# Editing a nanobody against a DUF4160 protein

The starting design is a 125-residue nanobody, modelled with all three of its binding loops against a DUF4160 domain-containing protein from Bacteroidales. Every structure and outcome here is computed rather than measured, with binding judged from the predicted interface.

Target sequence: MPTIFEIFGLRFFFYSDEHRPIHVHVVKGDDDAKIQIEDEVKLVYNHGLKAKDLKRALELAGMYKEDIINVWNEYH

Starting nanobody: QVQLQESGGGLVQAGGSLRLSCAASGGSFILAVMGWFRQAPGKEREFVAASNGIDGSTYYADSVRGRFTISRDNAKNTVYLEMNSLKPEDTAVYYCAATRNADGGVDRPEKYEFWGQGTQVTVSS

Structure prediction before any mutation:
């Protein structure tokens, strides 16, 4: 499963067998979140990311939405 | 795989200018940091400049600050190094480097996952 990019200790990636709607996984240490990005950027779940990190993850997913979608289309 | 291709090197007289380009192709990920290193014969590869495309930050080695400018075109996955007021000590092979990881120090070669083959810059007196 390819890492898309990493910043602020947040690693954005896909699982290789994932399906629509388009979404990205974010991990920091033992904590993770899933963010849907297809129609709108929205949190699917958060397993332990702190509020500051979650806010950053949602902002970054929004900023790079189109780039993340392009990566998704190459892998799925 | 990501491939990095440098261009724009050459021979220039001291005080002159050159613009290097590095285009990234292949791969299905975001190159968060792109930058430049250089290596003169008999010396270790040294940091020149880097651009963090996620937050827009730029970084320069002290030896080139004020003379070199790094810029980036994310739409073309291309990074540029505009080199002005060139000196003979700037003579080196210049390498483009890139990584998906924007965290940590940008001046360490081991941070970078992808490397170009290098372009020669020679500055004559």
């Amino acid at each position: 499963m390819p890492t898309i990019f990493e910043i602020f200790g947040l690693r954005f990636f896909f699982y290789s067998d994932e399906h629509r709607p388009i979404h990205v996984h974010v991990v920091k240490g033992d904590d993770d979140a899933k963010i849907q990005i297809e129609d709108e950027v929205k949190l699917v779940y958060n397993h332990g990311l702190k509020a500051k990190d979650l806010k950053r993850a949602l902002e970054l997913a929004g900023m790079y939405k189109e780039d993340i979608i392009n990566v998704w289309n190459e892998y799925h | 795989q990501v491939q990095l291709q440098e261009s724009g090197g050459g021979l220039v007289q001291a005080g002159g200018s050159l613009r290097l380009s590095c285009a990234a192709s292949g791969g299905s990920f975001i190159l968060a940091v792109m930058g430049w290193f250089r290596q003169a014969p008999g010396k270790e590869r040294e940091f020149v400049a880097a651009s963090n495309g996620i937050d827009g930050s730029t970084y320069y080695a002290d030896s080139v600050r004020g003379r070199f400018t790094i810029s980036r075109d994310n739409a073309k996955n291309t990074v540029y190094l505009e080199m002005n007021s060139l000196k003979p000590e700037d003579t080196a092979v210049y390498y483009c480097a890139a990584t998906r990881n924007a965290d940590g120090g940008v001046d360490r070669p081991e941070k970078y996952e992808f490397w170009g083959q290098g372009t020669q810059v020679t500055v004559s007196s």

Residues are numbered sequentially along each chain, not by an antibody scheme. The target presents a strand running from Ile4 to Ile7, flanked by loop residues Thr3, Phe8 and Gly9, and a helical surface that includes Tyr64, Asp67, Val71, Glu74 and Tyr75.

The nanobody's CDR3 follows the strand. Its Arg100 and Ala102 form backbone-to-backbone hydrogen bonds with target Glu6, and its Asp103 reaches the loop beyond. In CDR2, Ile54 rests against target Phe5, Ile7 and Tyr64. In CDR1, Ile30 spans strand and helix, while Ser28 hydrogen-bonds to target Glu74. Each mutant is made from the best design so far and compared with it.

## 1. Ala102Gln

Replacing Ala102 in CDR3 with glutamine leaves predicted binding about the same. Like alanine, glutamine pairs its backbone with target Glu6 and touches target Ile7, and its longer side chain also lies against Glu6. Elsewhere, binder Ile54 loses contact with target Ile7, and binder Asp103 stops resting on target Phe8. The gain and losses may cancel, and the edit is not kept.

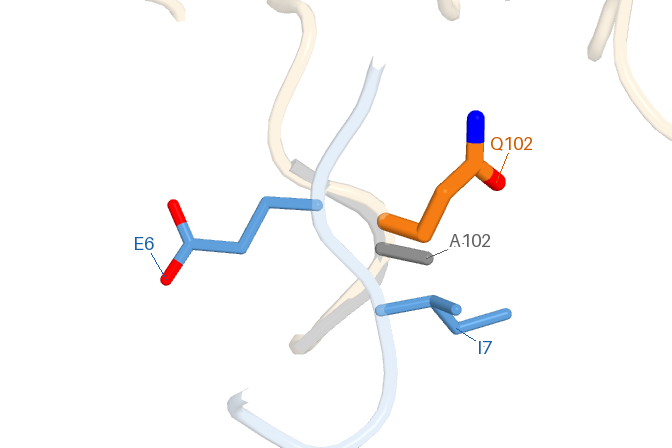
Ala102Gln beside target Glu6 and Ile7, with the old side chain in gray, the new one in orange and target residues in blue. These views use one predicted model apiece and draw its polar contacts as dashes; the text follows the consensus of the predictions, so the two can differ.

## 2. Asp103Phe

The CDR3 edit Asp103Phe is computed to be unfavorable. The original aspartate touches target Ile7 and Phe8 and hydrogen-bonds to the backbone of Phe8 and Gly9, although it sits near the like charge of target Glu6. Phenylalanine removes that charge but has no side-chain atom that can accept such bonds. The mutant cannot be placed reliably on the target, suggesting that the bonds matter more than the repulsion. Asp103 stays.

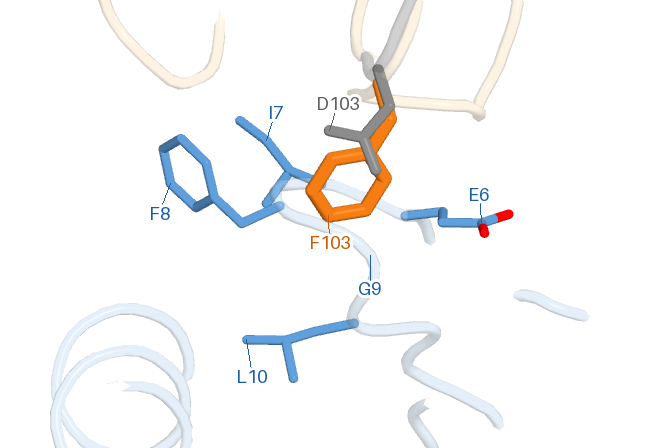
Asp103Phe overlaid on the earlier design's pose, near target Glu6, Ile7, Phe8 and Gly9.

## 3. Ile30Asn

With asparagine in place of Ile30 in CDR1, predicted binding is essentially unchanged. Isoleucine contacts target Ile4, Phe5 and Asp67 and shares a backbone hydrogen bond with Ile4. Asparagine exchanges these for a hydrogen bond to Asp67.

Nearby, binder Leu31 comes against target Tyr64, and binder Ser28 adds a backbone hydrogen bond to target Glu74. Binder Arg100 loses its bond to the backbone of target Thr3. CDR1 appears to find a different but comparable arrangement, and the edit is set aside.

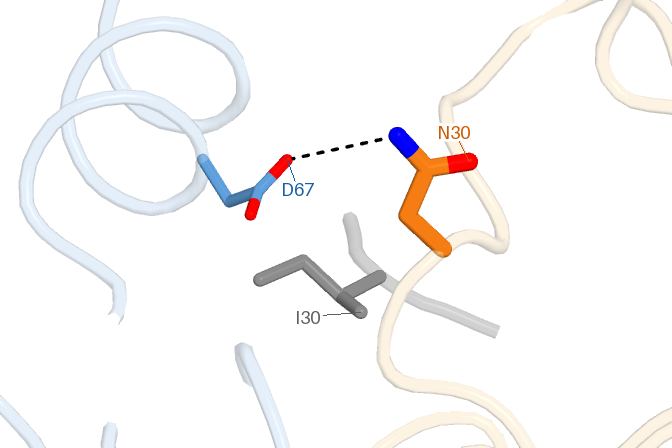
Ile30Asn beside target Asp67, with the old binder overlaid on the new pose.

## 4. Arg100Leu

Predicted binding is weaker when Arg100 in CDR3 becomes leucine. Besides pairing its backbone with target Glu6, arginine lies against target Thr3 and hydrogen-bonds to that residue's backbone. Leucine's side chain cannot make this bond, and the mutant has no dependable pose. The bond may help in this design, but it is an incomplete explanation, since Ile30Asn loses it at no net cost. The starting design remains the best so far.

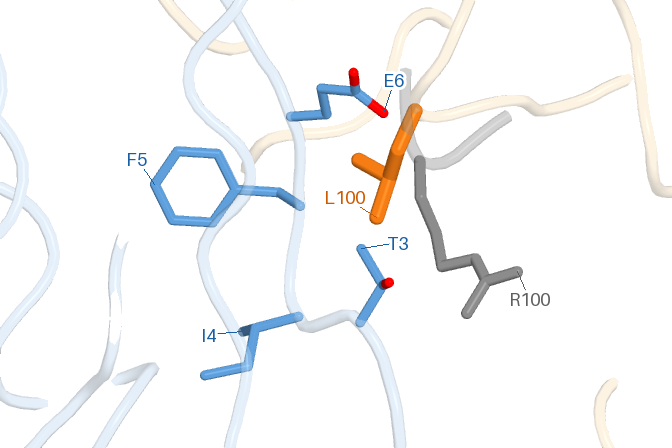
Arg100Leu overlaid on the earlier design's pose, near target Thr3, Ile4, Phe5 and Glu6.

## 5. Phe29Pro

Changing Phe29 in CDR1 to proline is computed to be roughly neutral. Phenylalanine only grazes target Thr3, Ile4, Val71 and Tyr75, and proline remains in similarly light contact with Ile4 and Val71. The aromatic ring evidently contributes little here, and the loop seems to tolerate proline's restricted backbone. The edit is not carried forward.

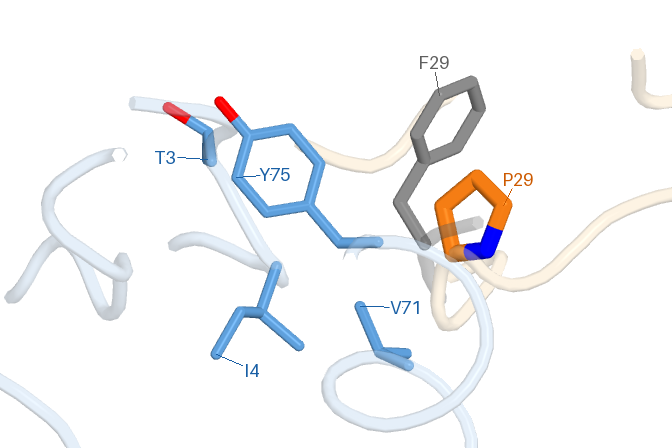
Phe29Pro near target Thr3, Ile4, Val71 and Tyr75.

## 6. Leu31Phe and Ile54Met

Leu31Phe in CDR1 and Ile54Met in CDR2 together make predicted binding much stronger. Leu31 has no consistent contact with the target. Phe31, by contrast, nestles among target Ile4 and Phe5 on the strand and Tyr64, Asp67, Ile68 and Val71 on the helix. This surface is largely nonpolar, a natural setting for an aromatic ring that can shield it from water.

Met54 keeps isoleucine's contacts with target Phe5, Ile7 and Tyr64 but loses the backbone hydrogen bond to Tyr64. Binder Arg100 also loses its bond to target Thr3. The new Phe31 contacts are the most visible change, but the edits arrive together, so neither can be given the credit alone. This mutant becomes the best design so far.

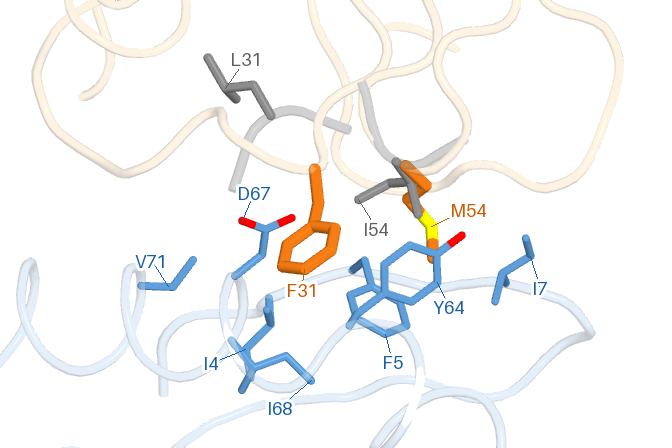
Leu31Phe and Ile54Met among target Ile4, Phe5, Ile7, Tyr64, Asp67, Ile68 and Val71, with the old binder overlaid on the new pose.

## 7. Phe31Tyr

Phe31Tyr is computed to be strongly unfavorable. Tyrosine adds only a hydroxyl to the ring that sits between the target's strand and helix, yet the mutant's placement becomes uncertain. A plausible reason is that the patch around target Ile4, Phe5, Ile68 and Val71 offers the hydroxyl too little room or no hydrogen-bonding partner. Phe31 is retained.

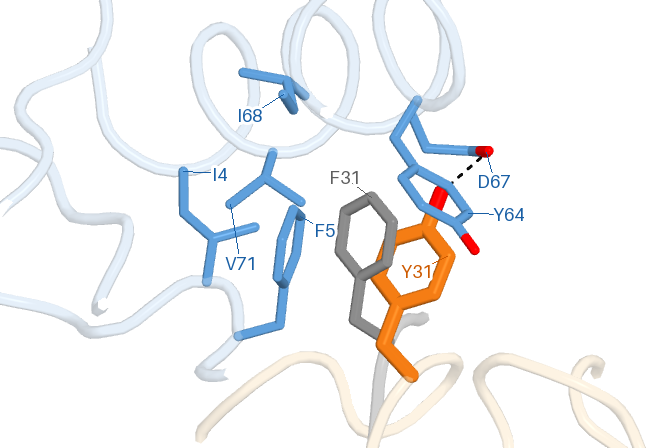
Phe31Tyr among target Ile4, Phe5, Tyr64, Asp67, Ile68 and Val71.

## 8. Gly27Ile

Putting isoleucine at Gly27 in CDR1 gives much weaker predicted binding. Glycine merely brushes target Tyr75, and the mutant yields no trustworthy pose, so the contacts do not explain the loss. Glycine can adopt backbone angles that a branched residue cannot, and the loop may depend on that freedom. The edit is dropped.

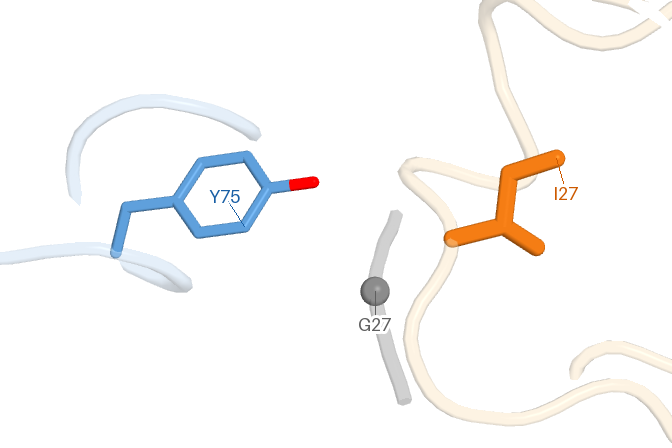
Gly27Ile overlaid on the earlier design's pose, near target Tyr75.

## 9. Arg100Leu

Made in the design carrying Phe31 and Met54, Arg100Leu is computed to be favorable. Both arginine and leucine lie against target Thr3 and pair their backbone with target Glu6, so the contacts show no obvious source of the gain.

In this design, however, arginine has already lost its hydrogen bond to Thr3. Leucine may therefore supply the remaining contact with a less flexible, uncharged side chain that is easier to shelter from water. The same edit is unfavorable in the starting design, which shows how much an outcome can depend on the rest of the interface. Leu100 joins the best design so far.

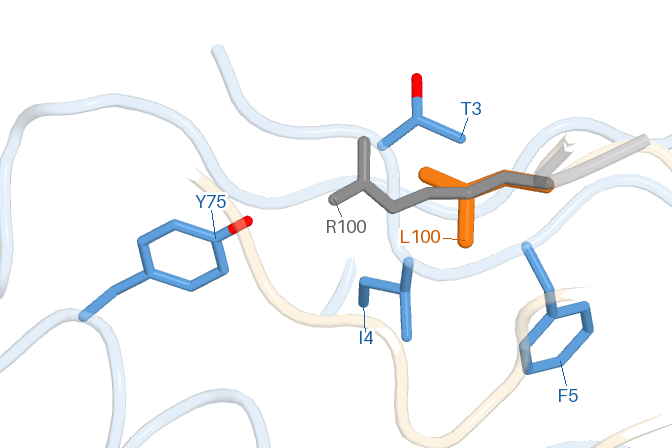
Arg100Leu near target Thr3, Ile4, Phe5 and Tyr75.

## 10. Phe31Asn

Predicted binding is far weaker with asparagine in place of Phe31. The phenyl ring covers a patch stretching from target Ile4 and Phe5 to Tyr64, Ile68 and Val71, whereas the mutant settles into no clear pose. Asparagine is both smaller and polar, so it probably covers less of this surface while costing more to bury. Phe31 stays.

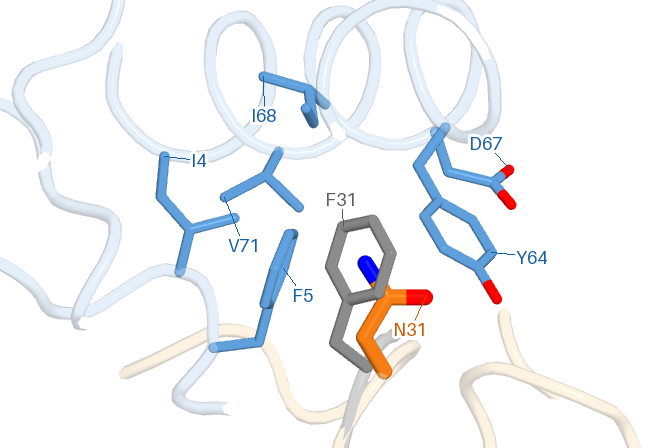
Phe31Asn overlaid on the earlier design's pose, among target Ile4, Phe5, Tyr64, Asp67, Ile68 and Val71.

## 11. Asp103Glu

Lengthening Asp103 to glutamate is computed to be highly unfavorable. Aspartate rests against target Ile7 and Phe8 and bonds to the backbone of Phe8 and Gly9. Glutamate has the same charge, but the mutant cannot be positioned with confidence. Its extra methylene may carry the carboxylate past those backbone partners. Together with Asp103Phe, this suggests that the site needs a hydrogen-bond acceptor at a particular reach. Aspartate is kept.

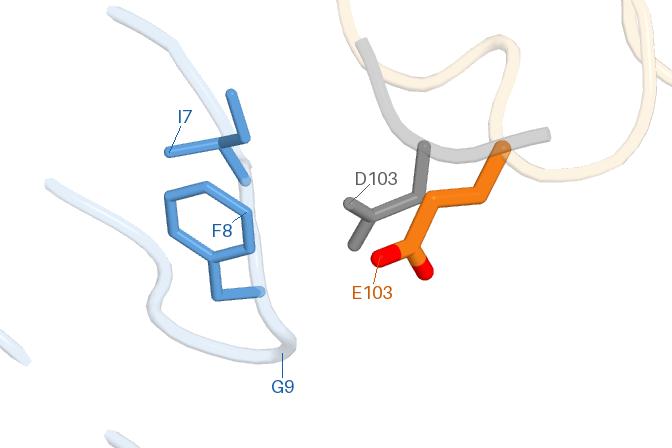
Asp103Glu overlaid on the earlier design's pose, beside target Ile7, Phe8 and Gly9.

## 12. Met54Leu

Exchanging Met54 in CDR2 for leucine makes predicted binding weaker. Leucine touches the same target residues, Phe5, Ile7 and Tyr64, and even restores a backbone hydrogen bond to Tyr64. In CDR1, however, binder Ile30 loses contact with target Asn70. Methionine's flexible, unbranched chain may let both loops seat more comfortably than a branched one does. An added hydrogen bond does not ensure a better interface, and Met54 remains.

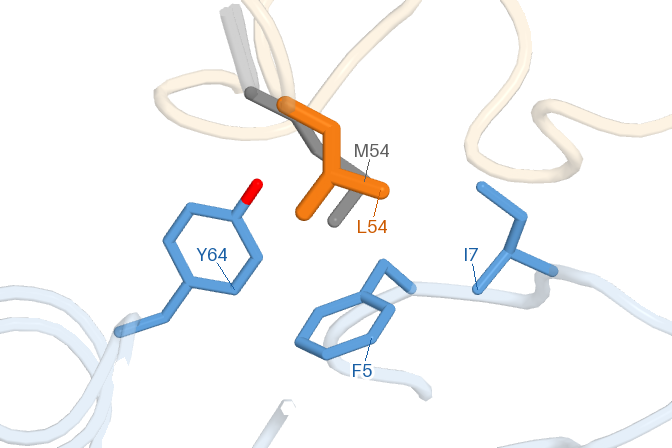
Met54Leu against target Phe5, Ile7 and Tyr64.

## 13. Ala102Gln

In the design carrying Phe31, Met54 and Leu100, Ala102Gln gives stronger predicted binding. Glutamine again preserves alanine's backbone pairing with target Glu6 and its contact with Ile7, while adding side-chain contact with Glu6. Binder Met54 loses touch with target Ile7.

This resembles the neutral exchange in the first mutant, except that binder Asp103 gives up no contact this time. The added coverage of the strand may now outweigh the loss, though the contacts do not settle the matter. Gln102 is carried forward in the new best design so far.

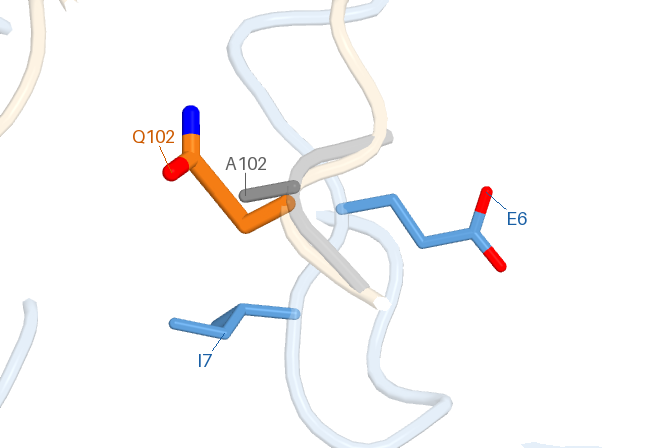
Ala102Gln beside target Glu6 and Ile7.

## 14. Ser28Arg

The CDR1 edit Ser28Arg is computed to be unfavorable. Serine fits against target Val71 and Tyr75, hydrogen-bonds to Glu74 and makes a backbone hydrogen bond with Tyr75. Arginine keeps that backbone bond and lies along Glu74, but forms no salt bridge despite the opposite charges. Serine's other contacts disappear, and binder Ile30 loses target Asn70. A small polar residue seems better suited to this close approach to the helix, so Ser28 stays.

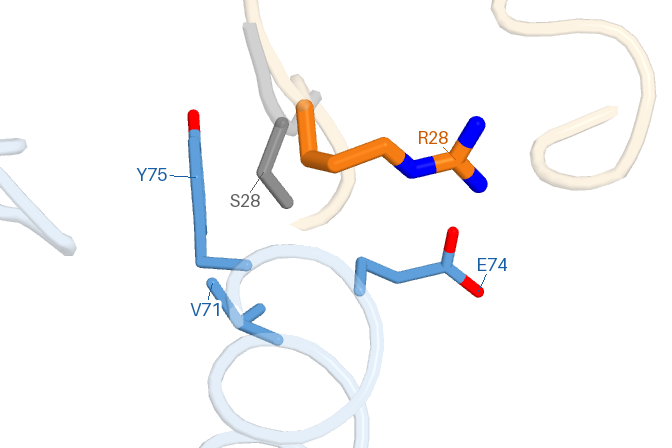
Ser28Arg near target Val71, Glu74 and Tyr75.

## 15. Phe31Gly

Reducing Phe31 to glycine leaves predicted binding much weaker. The edit removes the entire side chain that bridges target Ile4 and Phe5 to the helix, and no reliable pose emerges. Because glycine adds neither bulk nor a polar side chain, the result suggests that the ring itself supports this interface, although a looser loop could also contribute. The edit is discarded.

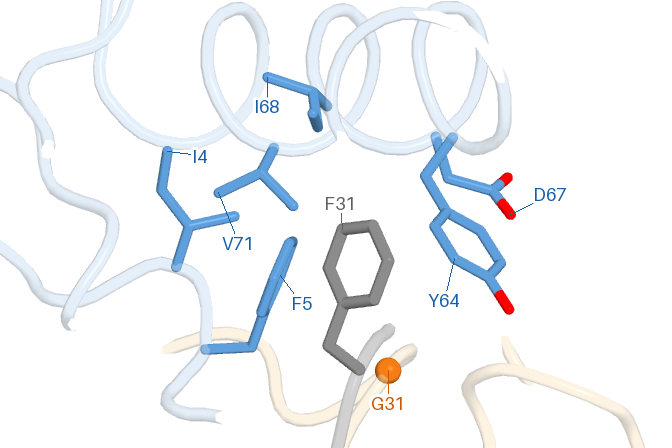
Phe31Gly overlaid on the earlier design's pose, among target Ile4, Phe5, Tyr64, Asp67, Ile68 and Val71.

## 16. Gly27Ser and Asn101Ser

Combining Gly27Ser in CDR1 with Asn101Ser in CDR3 is computed to be unfavorable. Where glycine only skims target Glu74 and Tyr75, Ser27 gains a hydrogen bond to Tyr75. Where asparagine lies against target Glu6, the shorter Ser101 scarcely reaches it, and binder Asp103 now sits close to Glu6's negative charge. The cost could come from these CDR3 changes, from losing glycine's flexibility, or from both. Neither edit is kept.

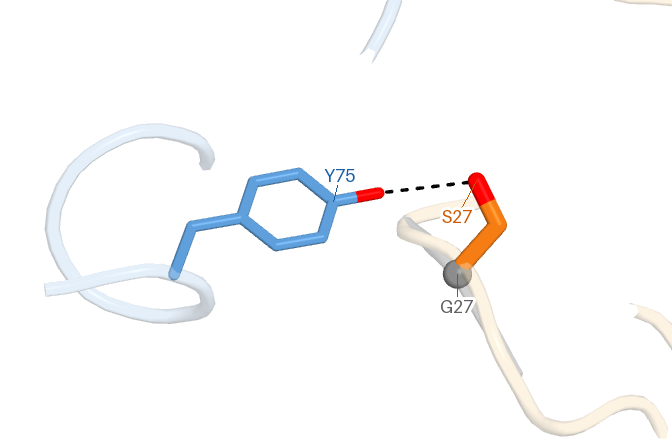
The Gly27Ser edit beside target Tyr75.

## 17. Phe31Asn

With Gln102 now present, Phe31Asn again makes predicted binding far weaker. The ring's contacts with the target's strand and helix give way to an uncertain pose. The CDR3 edit evidently does not make up for placing a small polar amide on this mostly nonpolar patch, and Phe31 is retained.

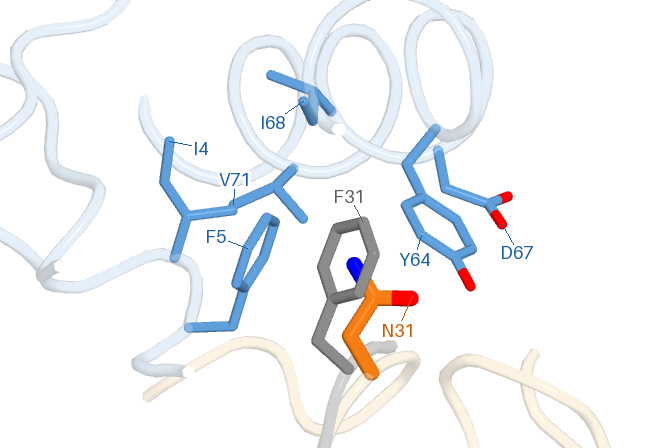
Phe31Asn overlaid on the earlier design's pose, near target Ile4, Phe5, Tyr64, Asp67, Ile68 and Val71.

## 18. Ile30Glu

Replacing Ile30 in CDR1 with glutamate is computed to be strongly unfavorable. By this stage isoleucine lies along the helix, against target Asp67, Asn70 and Val71, and the mutant has no well-defined pose. Glutamate would bring a negative charge near target Asp67 and Glu74, making repulsion a likely cause. That fits the earlier tolerance of uncharged asparagine, although Ile30 has different contacts in the starting design. The edit is not kept.

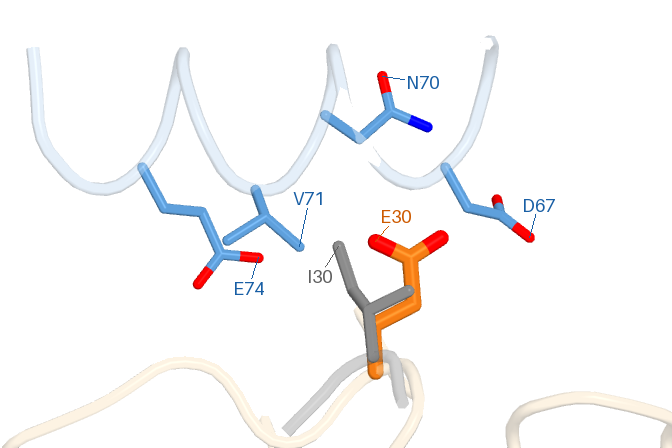
Ile30Glu overlaid on the earlier design's pose, near target Asp67, Asn70, Val71 and Glu74.

## What the target wants from a binder

The best design overall is mutant 13, which carries Leu31Phe, Ile54Met, Arg100Leu and Ala102Gln. Its interface is modelled with confidence, and its predicted binding is much stronger than that of the starting design.

Final nanobody: QVQLQESGGGLVQAGGSLRLSCAASGGSFIFAVMGWFRQAPGKEREFVAASNGMDGSTYYADSVRGRFTISRDNAKNTVYLEMNSLKPEDTAVYYCAATLNQDGGVDRPEKYEFWGQGTQVTVSS

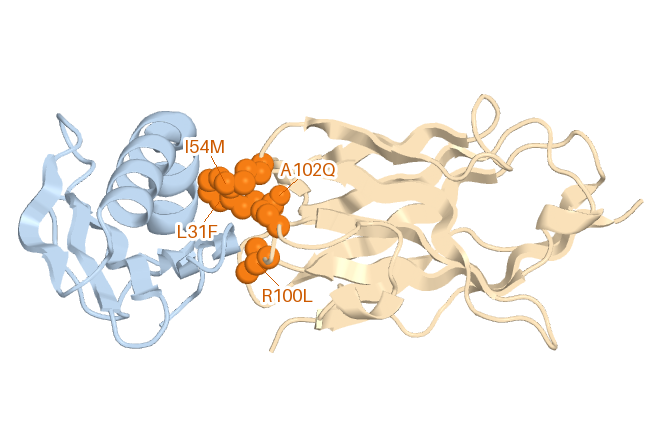
The whole final complex, with the target in pale blue, the binder in pale orange and the side chains that differ from the start as orange spheres.

The predictions favor a binder that covers the nonpolar patch between the target's strand and helix. Phenylalanine at binder position 31 does this, with flexible, nonpolar Met54 against target Phe5 and Tyr64. Along the helix, they favor small, polar Ser28 beside target Glu74 and Tyr75, and an uncharged residue such as isoleucine at position 30.

Along the strand, binder positions 100 and 102 pair their backbones with target Glu6, while Asn101 lies against it. Leucine at 100 and glutamine at 102 are favored only in designs that already carry Phe31 and Met54. At 103, the predictions prefer aspartate, whose short carboxylate reaches the backbone of target Phe8 and Gly9.

The edits to avoid, on these predictions, are a hydroxyl or a small side chain in place of Phe31, a negative charge at 30, and leucine in place of Met54. Added bulk is also disfavored at binder positions 27, 28 and 103, where glycine, serine and aspartate are best left as they are.